Tuning a minibinder against an Ancylostoma aminopeptidase N-like domain

The target, an aminopeptidase N-like N-terminal domain-containing protein from Ancylostoma: MTFDGSVVMPVHFKKRTSVITLNALNLKILELKLTNLLQLPVKVVETKYNNETQQLAIHLAQEPPVGTVMTLSIKYTGLINRYQDGGLFYTYYMDLNREVHWMVATQMESFAARAVFPCMDEPAYKAVRYPWIKLS

The starting design, a 63-residue minibinder: ERLIPFGYVVPIGGKPRYFVVKLPKQKKSPPELRQVSENTLEIRLDDGRLYLFDTKTRELRPA

Predicted structure:
């Protein structure tokens, strides 16, 4: 079972770098867009995923000036697991009519979030909003 | 007893409701949720303890 996710996050370049590093686990990136404050596209040269660090590295063509703010938009799919497998898991609740409905839950410890949405462990991840999630 | 946050996406009335509840870690099964009124969920832990969660105020109390 999978879910469709979408997240939009600001990225603040507080030091000189040409790489945006995100944490992600078992996420398939469908679309990645980076725009500047003028809403113009910023070219991404490549993306690399490191299974050992669970890091998605987004490489830019040029190093932006310190203080630059960009908007990173990502559409992706992720896995919905059983409870014992961790991450985002499926379960159910009973409504007022005693009808059973599927729902999704997660244990929200610091490392569990990377299985639900790409997230930064750098200082620029403040103001990240919960992703829009659709069960498929 | 250590509490950890549980995040939920519950389709109450066909609309997703998002909330976080701090509960003890569950060993046997996830918490079981039952709607007992328009804004109240009963939460059963895997050891049988019962809590009431107000989805409007986000307050949790023992049942």
């Amino acid at each position: 079972m999978t879910f469709d996710g979408s997240v939009v996050m600001p990225v603040h370049f507080k030091k000189r770098t040409s790489v945006i590093t995100l944490n992600a686990l078992n996420l398939k990136i469908l679309e990645l867009k980076l725009t500047n404050l003028l809403q113009l596209p910023v070219k991404v040269v490549e993306t690399k995923y490191n299974n050992e660090t669970q890091q998605l590295a987004i490489h830019l063509a040029q190093e932006p000036p310190v203080g630059t703010v960009m908007t990173l938009s990502i559409k992706y799919t992720g896995l919905i697991n059983r409870y014992q497998d961790g991450g985002l898991f499926y379960t159910y609740y009973m409504d007022l009519n005693r009808e059973v409905h599927w729902m999704v839950a997660t244990q929200m410890e610091s490392f569990a979030a990377r299985a639900v949405f790409p997230c930064m462990d750098e200082p620029a991840y403040k103001a990240v909003r919960y992703p829009w999630i659709k069960l498929s | 007893e250590r509490l950890i946050p549980f995040g939920y996406v519950v389709p109450i009335g066909g609309k997703p409701r998002y909330f976080v509840v701090k509960l003890p870690k569950q060993k046997k099964s996830p918490p079981e949720l039952r709607q007992v009124s328009e804004n109240t969920l009963e939460i059963r832990l895997d050891d049988g303890r019962l809590y009431l969660f107000d989805t409007k105020t986000r307050e949790l109390r023992p049942a």

The site centered on the target's strand residues Y93 to D95 and M103 to Q107, with M108 in the following loop and Y83 in a helix. The binder's first strand paired backbone to backbone with target V104, T106 and M108, while its third strand paired with M94. All structures and binding effects described here were computed, and none was measured. Each trial was made on the current lead, the best design up to that point, and compared with it.

Trial 1. The substitutions were R to E at position 34 and V to A at position 36, both in the third strand. R34 had rested against target M94, and V36 had grazed L96. Predicted affinity was essentially unchanged, so the starting design stayed. E34 formed a salt bridge with target R98, but binder L33 lost its packing on M103, which may have offset it.

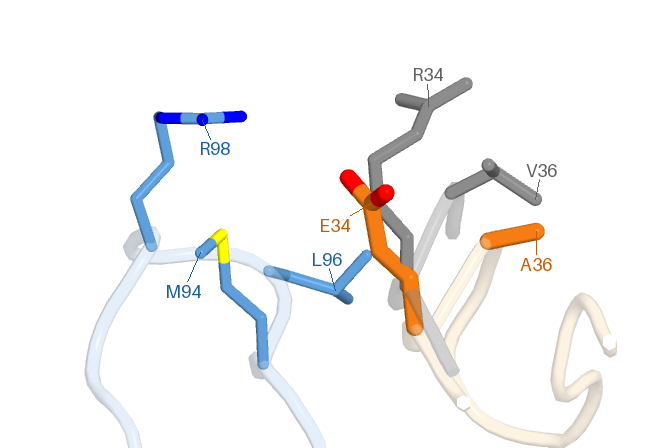
R to E at position 34 and V to A at position 36 near target M94, L96 and R98, with old side chains gray, new ones orange and target residues blue. Each close-up shows one of several predicted models, with close polar atoms joined by dashes; the text follows the consensus of the predictions, so the two can differ.

Trial 2. This trial combined P to K at position 11, Q to H at position 26 and R to M at position 34. Loop residues P11 and Q26 had packed on target Y93 and Y83 respectively, hydrogen-bonding through their backbones, and R34 had touched M94. Predicted affinity held level, and the variant was set aside. H26 added a hydrogen bond to Y83, while K11 stopped packing on Y93 and binder V9 lost its pairing with target V104. These shifts probably cancelled out.

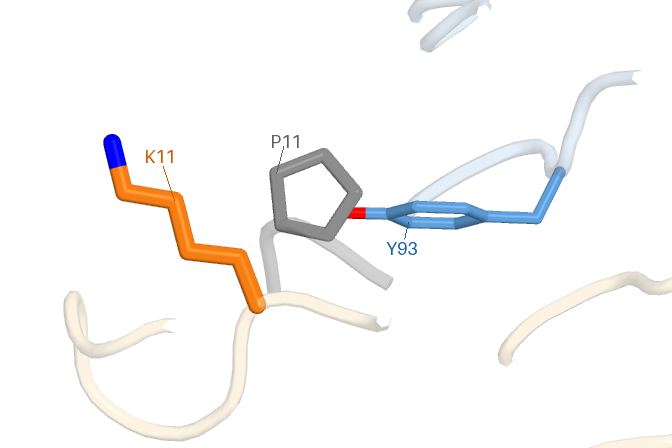
P to K at position 11 beside target Y93, with the old binder laid onto the new pose.

Trial 3. The changes were G to L at position 7 and K to D at position 25. G7, in the first strand, had offered target T106 only a backbone hydrogen bond, and K25, in a loop, had brushed Q107. Predicted affinity increased, and both substitutions entered the current lead. L7 kept the bond and packed on target T106 and M108, while D25 remained peripheral. Covering nonpolar surface that glycine left bare is a plausible reason, though the two changes were not separated.

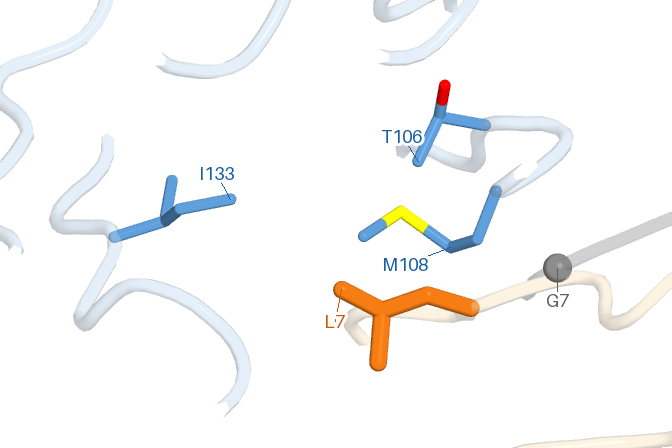
G to L at position 7, with target T106, M108 and I133.

Trial 4. Next came P to M at position 5 and V to P at position 36. First-strand P5 had packed on target M108 and bonded to its backbone, whereas V36 had scarcely reached L96. The result was a large predicted loss, and the pair was dropped. The variant could not be placed reliably on the target. Removing one proline and adding another may have disturbed the strands, since proline restricts the backbone and cannot donate a hydrogen bond.

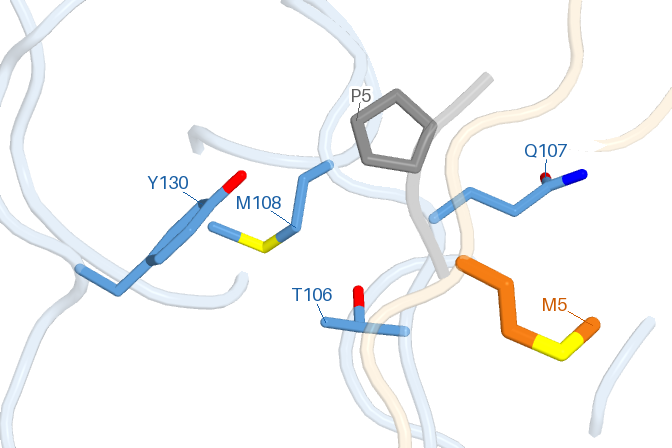
P to M at position 5 near target T106, Q107, M108 and Y130, with the variant laid onto the earlier design's pose.

Trial 5. The substitutions were Y to F at position 8 and L to F at position 33. Y8 had lain against target M103 and A105, and L33 against Y93 and M103 while pairing with M94. The pair gave a predicted gain and was carried forward. Both phenylalanines kept those partners, and binder P5 and P11 picked up contacts with target Y130 and Y93 respectively. Nonpolar rings probably suited the greasy patch around M103, although either change could have been responsible.

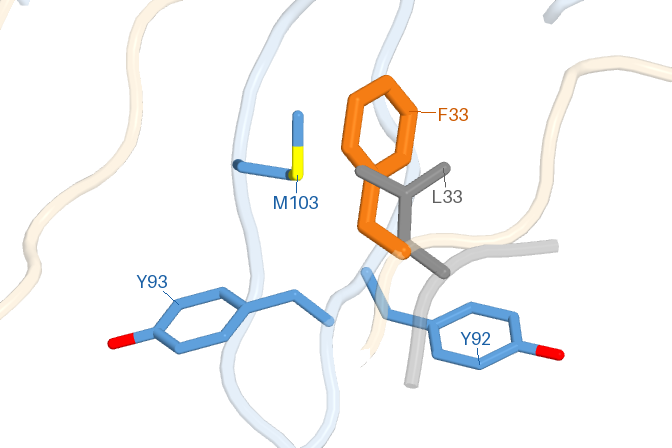
L to F at position 33, with target Y92, Y93 and M103.

Trial 6. This variant carried L to P at position 7, V to I at position 9 and Y to E at position 18. L7 had packed on target T106 and M108, and V9 on V104. Y18, in the second strand, had packed on W132 and I133 and hydrogen-bonded to the I133 backbone. Predicted affinity decreased, leaving the current lead in place. P7 and I9 kept their contacts and reached target Y130 and I133 respectively, but E18 only skimmed P131 and W132. Losing that grip may have outweighed the extra packing.

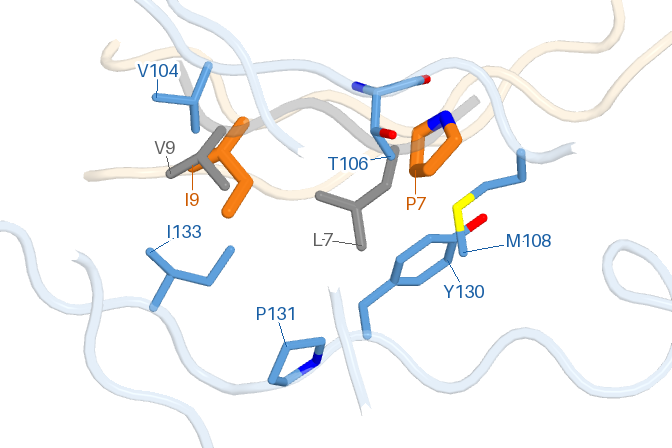
L to P at position 7 and V to I at position 9, among target V104, T106, M108, Y130, P131 and I133.

Trial 7. The single change was Q to W at position 35, where third-strand Q35 had paired with target M94 and packed on D95 and L96. A predicted loss followed, and Q35 stayed. W35 added packing on target Y93, but binder P11 lost its hold on that residue and P5 left Y130. The bulky ring seems to have shifted the binder at the expense of other contacts.

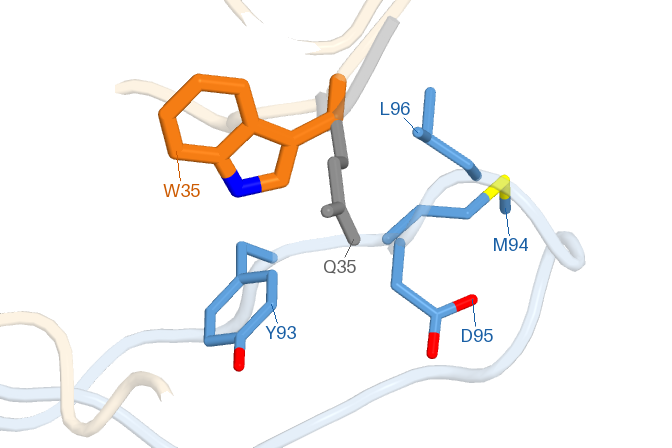
Q to W at position 35, with target Y93, M94, D95 and L96.

Trial 8. The substitutions were D to W at position 25 and Q to E at position 35. D25 had sat near the like charge of target E109, and Q35 against M94, D95 and L96. Predicted affinity barely moved, and neither was kept. W25 packed on target Q107 and E109, and E35 added Y93. Relieving one repulsion may have been balanced by placing a new negative charge beside target D95.

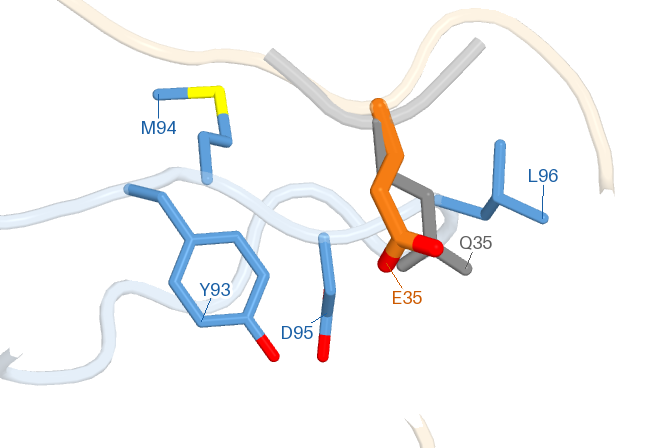
Q to E at position 35, with target Y93, M94, D95 and L96.

Trial 9. The only substitution was Y to N at position 18, whose tyrosine had packed on target W132 and I133 and bonded to the I133 backbone. Predicted affinity increased greatly, making this the current lead. N18 preserved those interactions, while binder L7 now reached target P131 and V9 reached I133. The smaller side chain probably let the first strand settle closer without giving up the hydrogen bond.

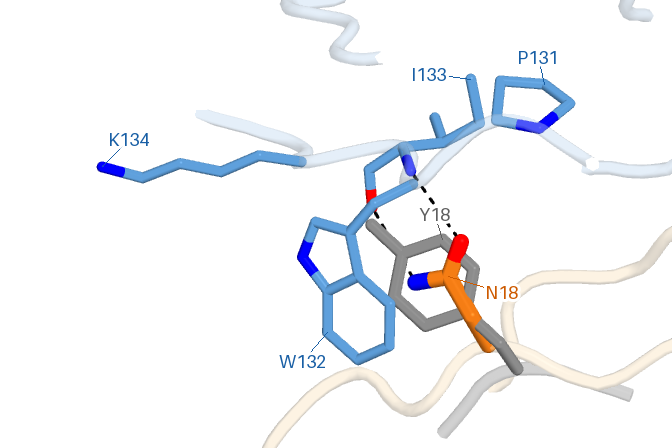
Y to N at position 18, with target P131, W132, I133 and K134.

Trial 10. The changes were F to Y at position 6, P to R at position 11 and E to Q at position 32. First-strand F6 had packed on target A105, T106 and Q107, P11 had touched Y93 and M103, and third-strand E32 had no stable partner. The predicted loss was large, and all were discarded. Y6 hydrogen-bonded to Q107 but left A105, and R11 retained only the backbone bond to Y93. The added hydroxyl may have pulled the ring out of its nonpolar seat, though the cause was not isolated.

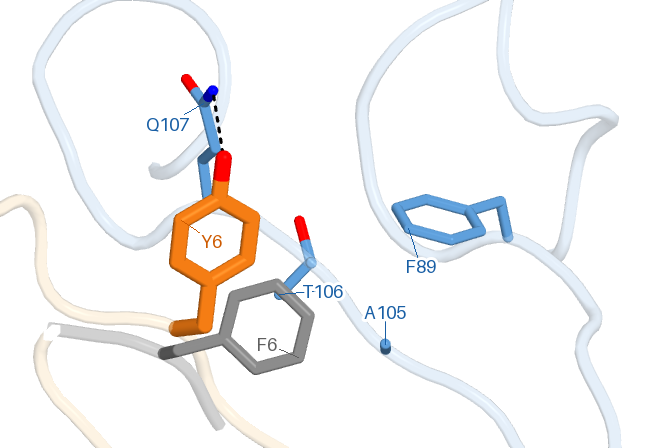
F to Y at position 6, with target F89, A105, T106 and Q107.

Trial 11. This trial combined P to A at position 11, L to I at position 23 and D to E at position 46. P11 had packed on target Y93 and M103 and bonded to Y93 through its backbone. Second-strand L23 and loop residue D46 had made no lasting target contact. Predicted affinity increased, and all three joined the current lead. A11 kept just the backbone bond, I23 and E46 still had no steady partner, and binder I4 and R34 lost packing. The contacts did not explain the gain, which may have arisen within the binder's own fold.

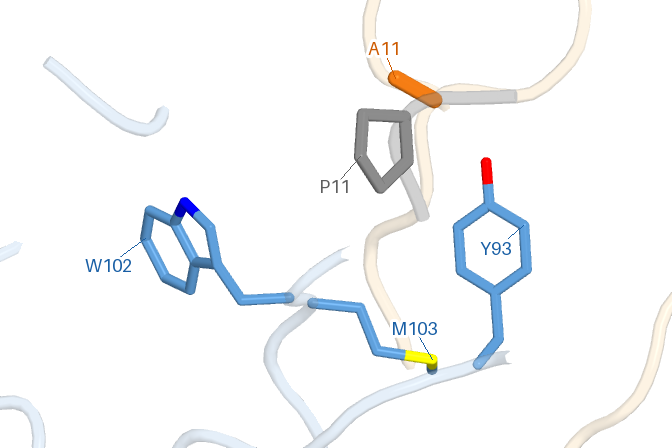
P to A at position 11, with target Y93, W102 and M103.

Trial 12. The substitutions were P to I at position 5 and A to S at position 11. P5 had paired with target M108 and packed on M108 and Y130, while A11 had bonded to Y93. Predicted affinity decreased sharply, so the current lead stood. Both new residues kept the same contacts, leaving no obvious explanation. As in trial 4, proline's rigidity at position 5 may have been missed, but both trials included a second change.

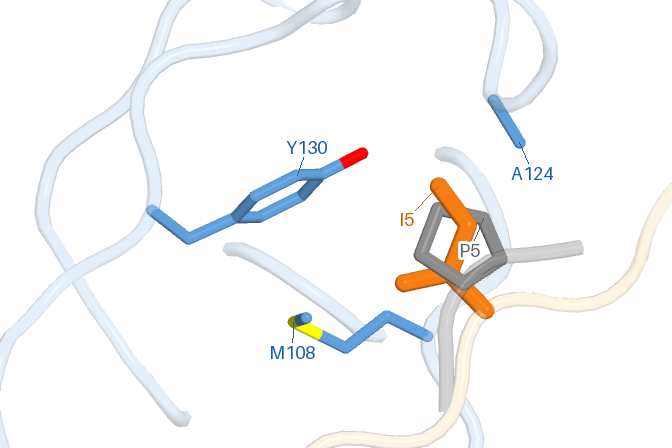
P to I at position 5, with target M108, A124 and Y130.

Trial 13. The changes were N to L at position 18, Q to S at position 26 and K to F at position 28. N18 had engaged target W132 and I133, Q26 had bonded through its backbone to Y83 and Q107, and loop residue K28 had grazed Y83. This brought a large predicted loss and was not kept. S26 and F28 matched the old contacts, but L18 lost W132 and the bond to I133, and binder P5, L7 and A11 each lost a contact. Leucine's side chain cannot hydrogen-bond, which makes position 18 the likeliest cause.

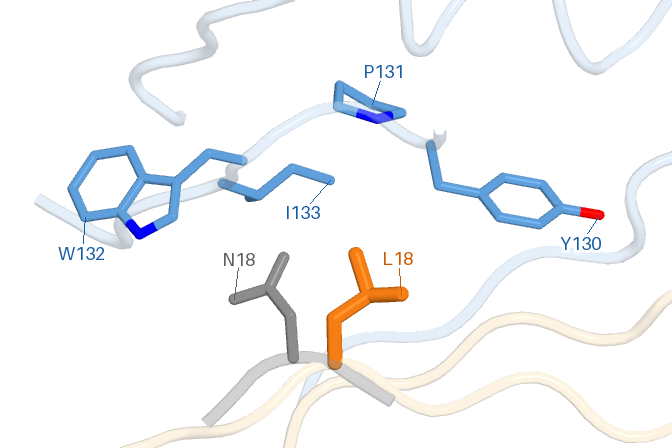
N to L at position 18, with target Y130, P131, W132 and I133.

Trial 14. The one change was D to H at position 25, where the aspartate had by then formed a hydrogen bond with target Q107. Predicted affinity was about the same, and D25 remained. H25 made only glancing contact with Q107, suggesting that this bond contributed little.

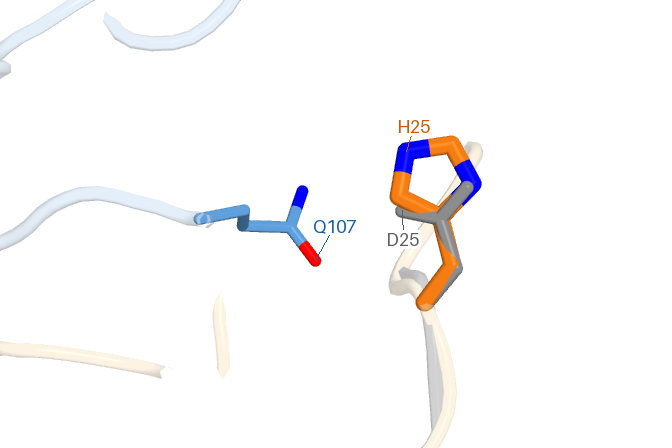
D to H at position 25, beside target Q107.

Trial 15. The substitution was Q to K at position 35, again replacing the glutamine that paired with target M94 and lay against D95 and L96. Predicted affinity decreased, and the current lead was retained. K35 kept those contacts but formed no salt bridge with D95, and binder I12 slipped off target Y93. That lost packing may account for the decrease.

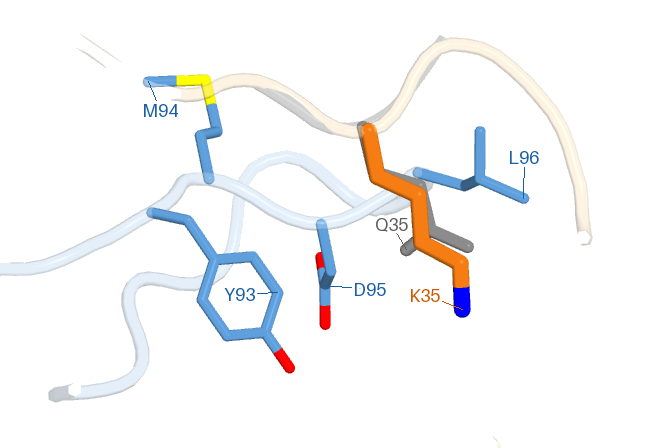
Q to K at position 35, with target Y93, M94, D95 and L96.

Trial 16. The changes were P to I at position 30 and Q to Y at position 35. Loop residue P30 had packed on target Y83 and F89, and Q35 had met M94, D95 and L96. A large predicted loss left the current lead unchanged. I30 kept its partners, Y35 reached target Y93, and the binder's loop gained backbone bonds to Y83. However, binder V9, I12 and D25 lost target L135, Y93 and Q107 respectively. As in trial 7, a ring at position 35 may have displaced the binder, though losing the proline could also have mattered.

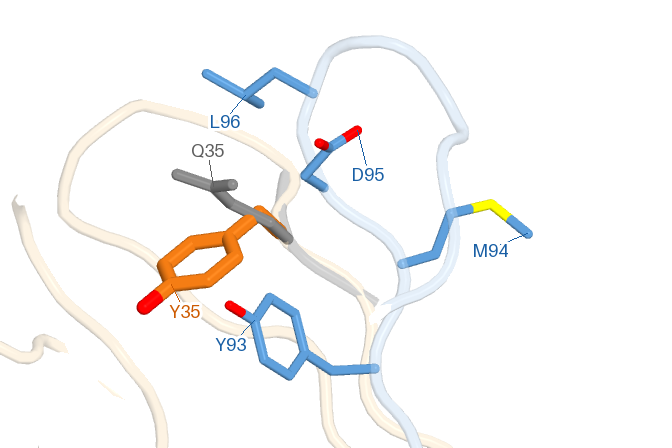
Q to Y at position 35, with target Y93, M94, D95 and L96.

The best design was the one from trial 11: ERLIPFLFVVAIGGKPRNFVVKIPDQKKSPPEFRQVSENTLEIRLEDGRLYLFDTKTRELRPA

It carried L7, F8, A11, N18, I23, D25, F33 and E46 as substitutions. Its predicted affinity was far above that of the start, and its interface was modelled with confidence.

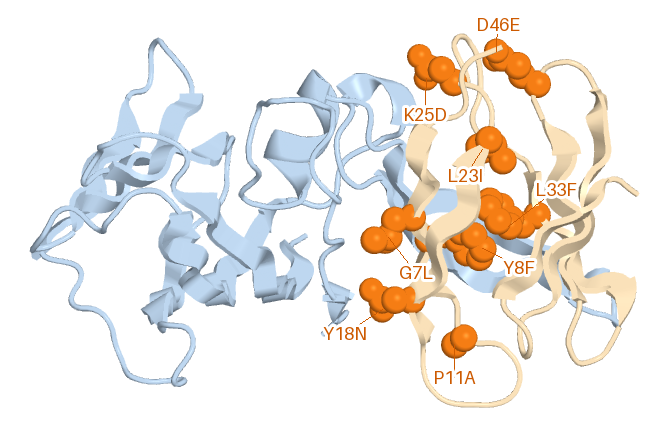
The whole final complex, with the target pale blue, the binder pale orange and side chains that differ from the start as orange spheres.

For this target, the predictions favor a binder whose positions 5, 7 and 9 pair with the backbone of target M108, T106 and V104, and whose positions 33 and 35 pair with M94. They favor nonpolar side chains along that first strand: proline at 5, phenylalanine at 6 and 8, leucine at 7 and valine at 9 and 10. Phenylalanine at 33 covers target Y93 and M103, and proline at 30 meets Y83 and F89. Position 18, the site of the clearest single predicted gain, appears to need a small, neutral side chain that can hydrogen-bond to the backbone of target I133. Glutamine is favored at 35, while positions 25 and 34 look tolerant.

The predictions argue against aromatic residues or lysine at 35. Less certainly, because these came with other changes, they also argue against replacing P5 or P30, adding a hydroxyl at 6, or putting leucine or glutamate at 18. A new local contact was often not enough for a predicted gain when contacts elsewhere slipped.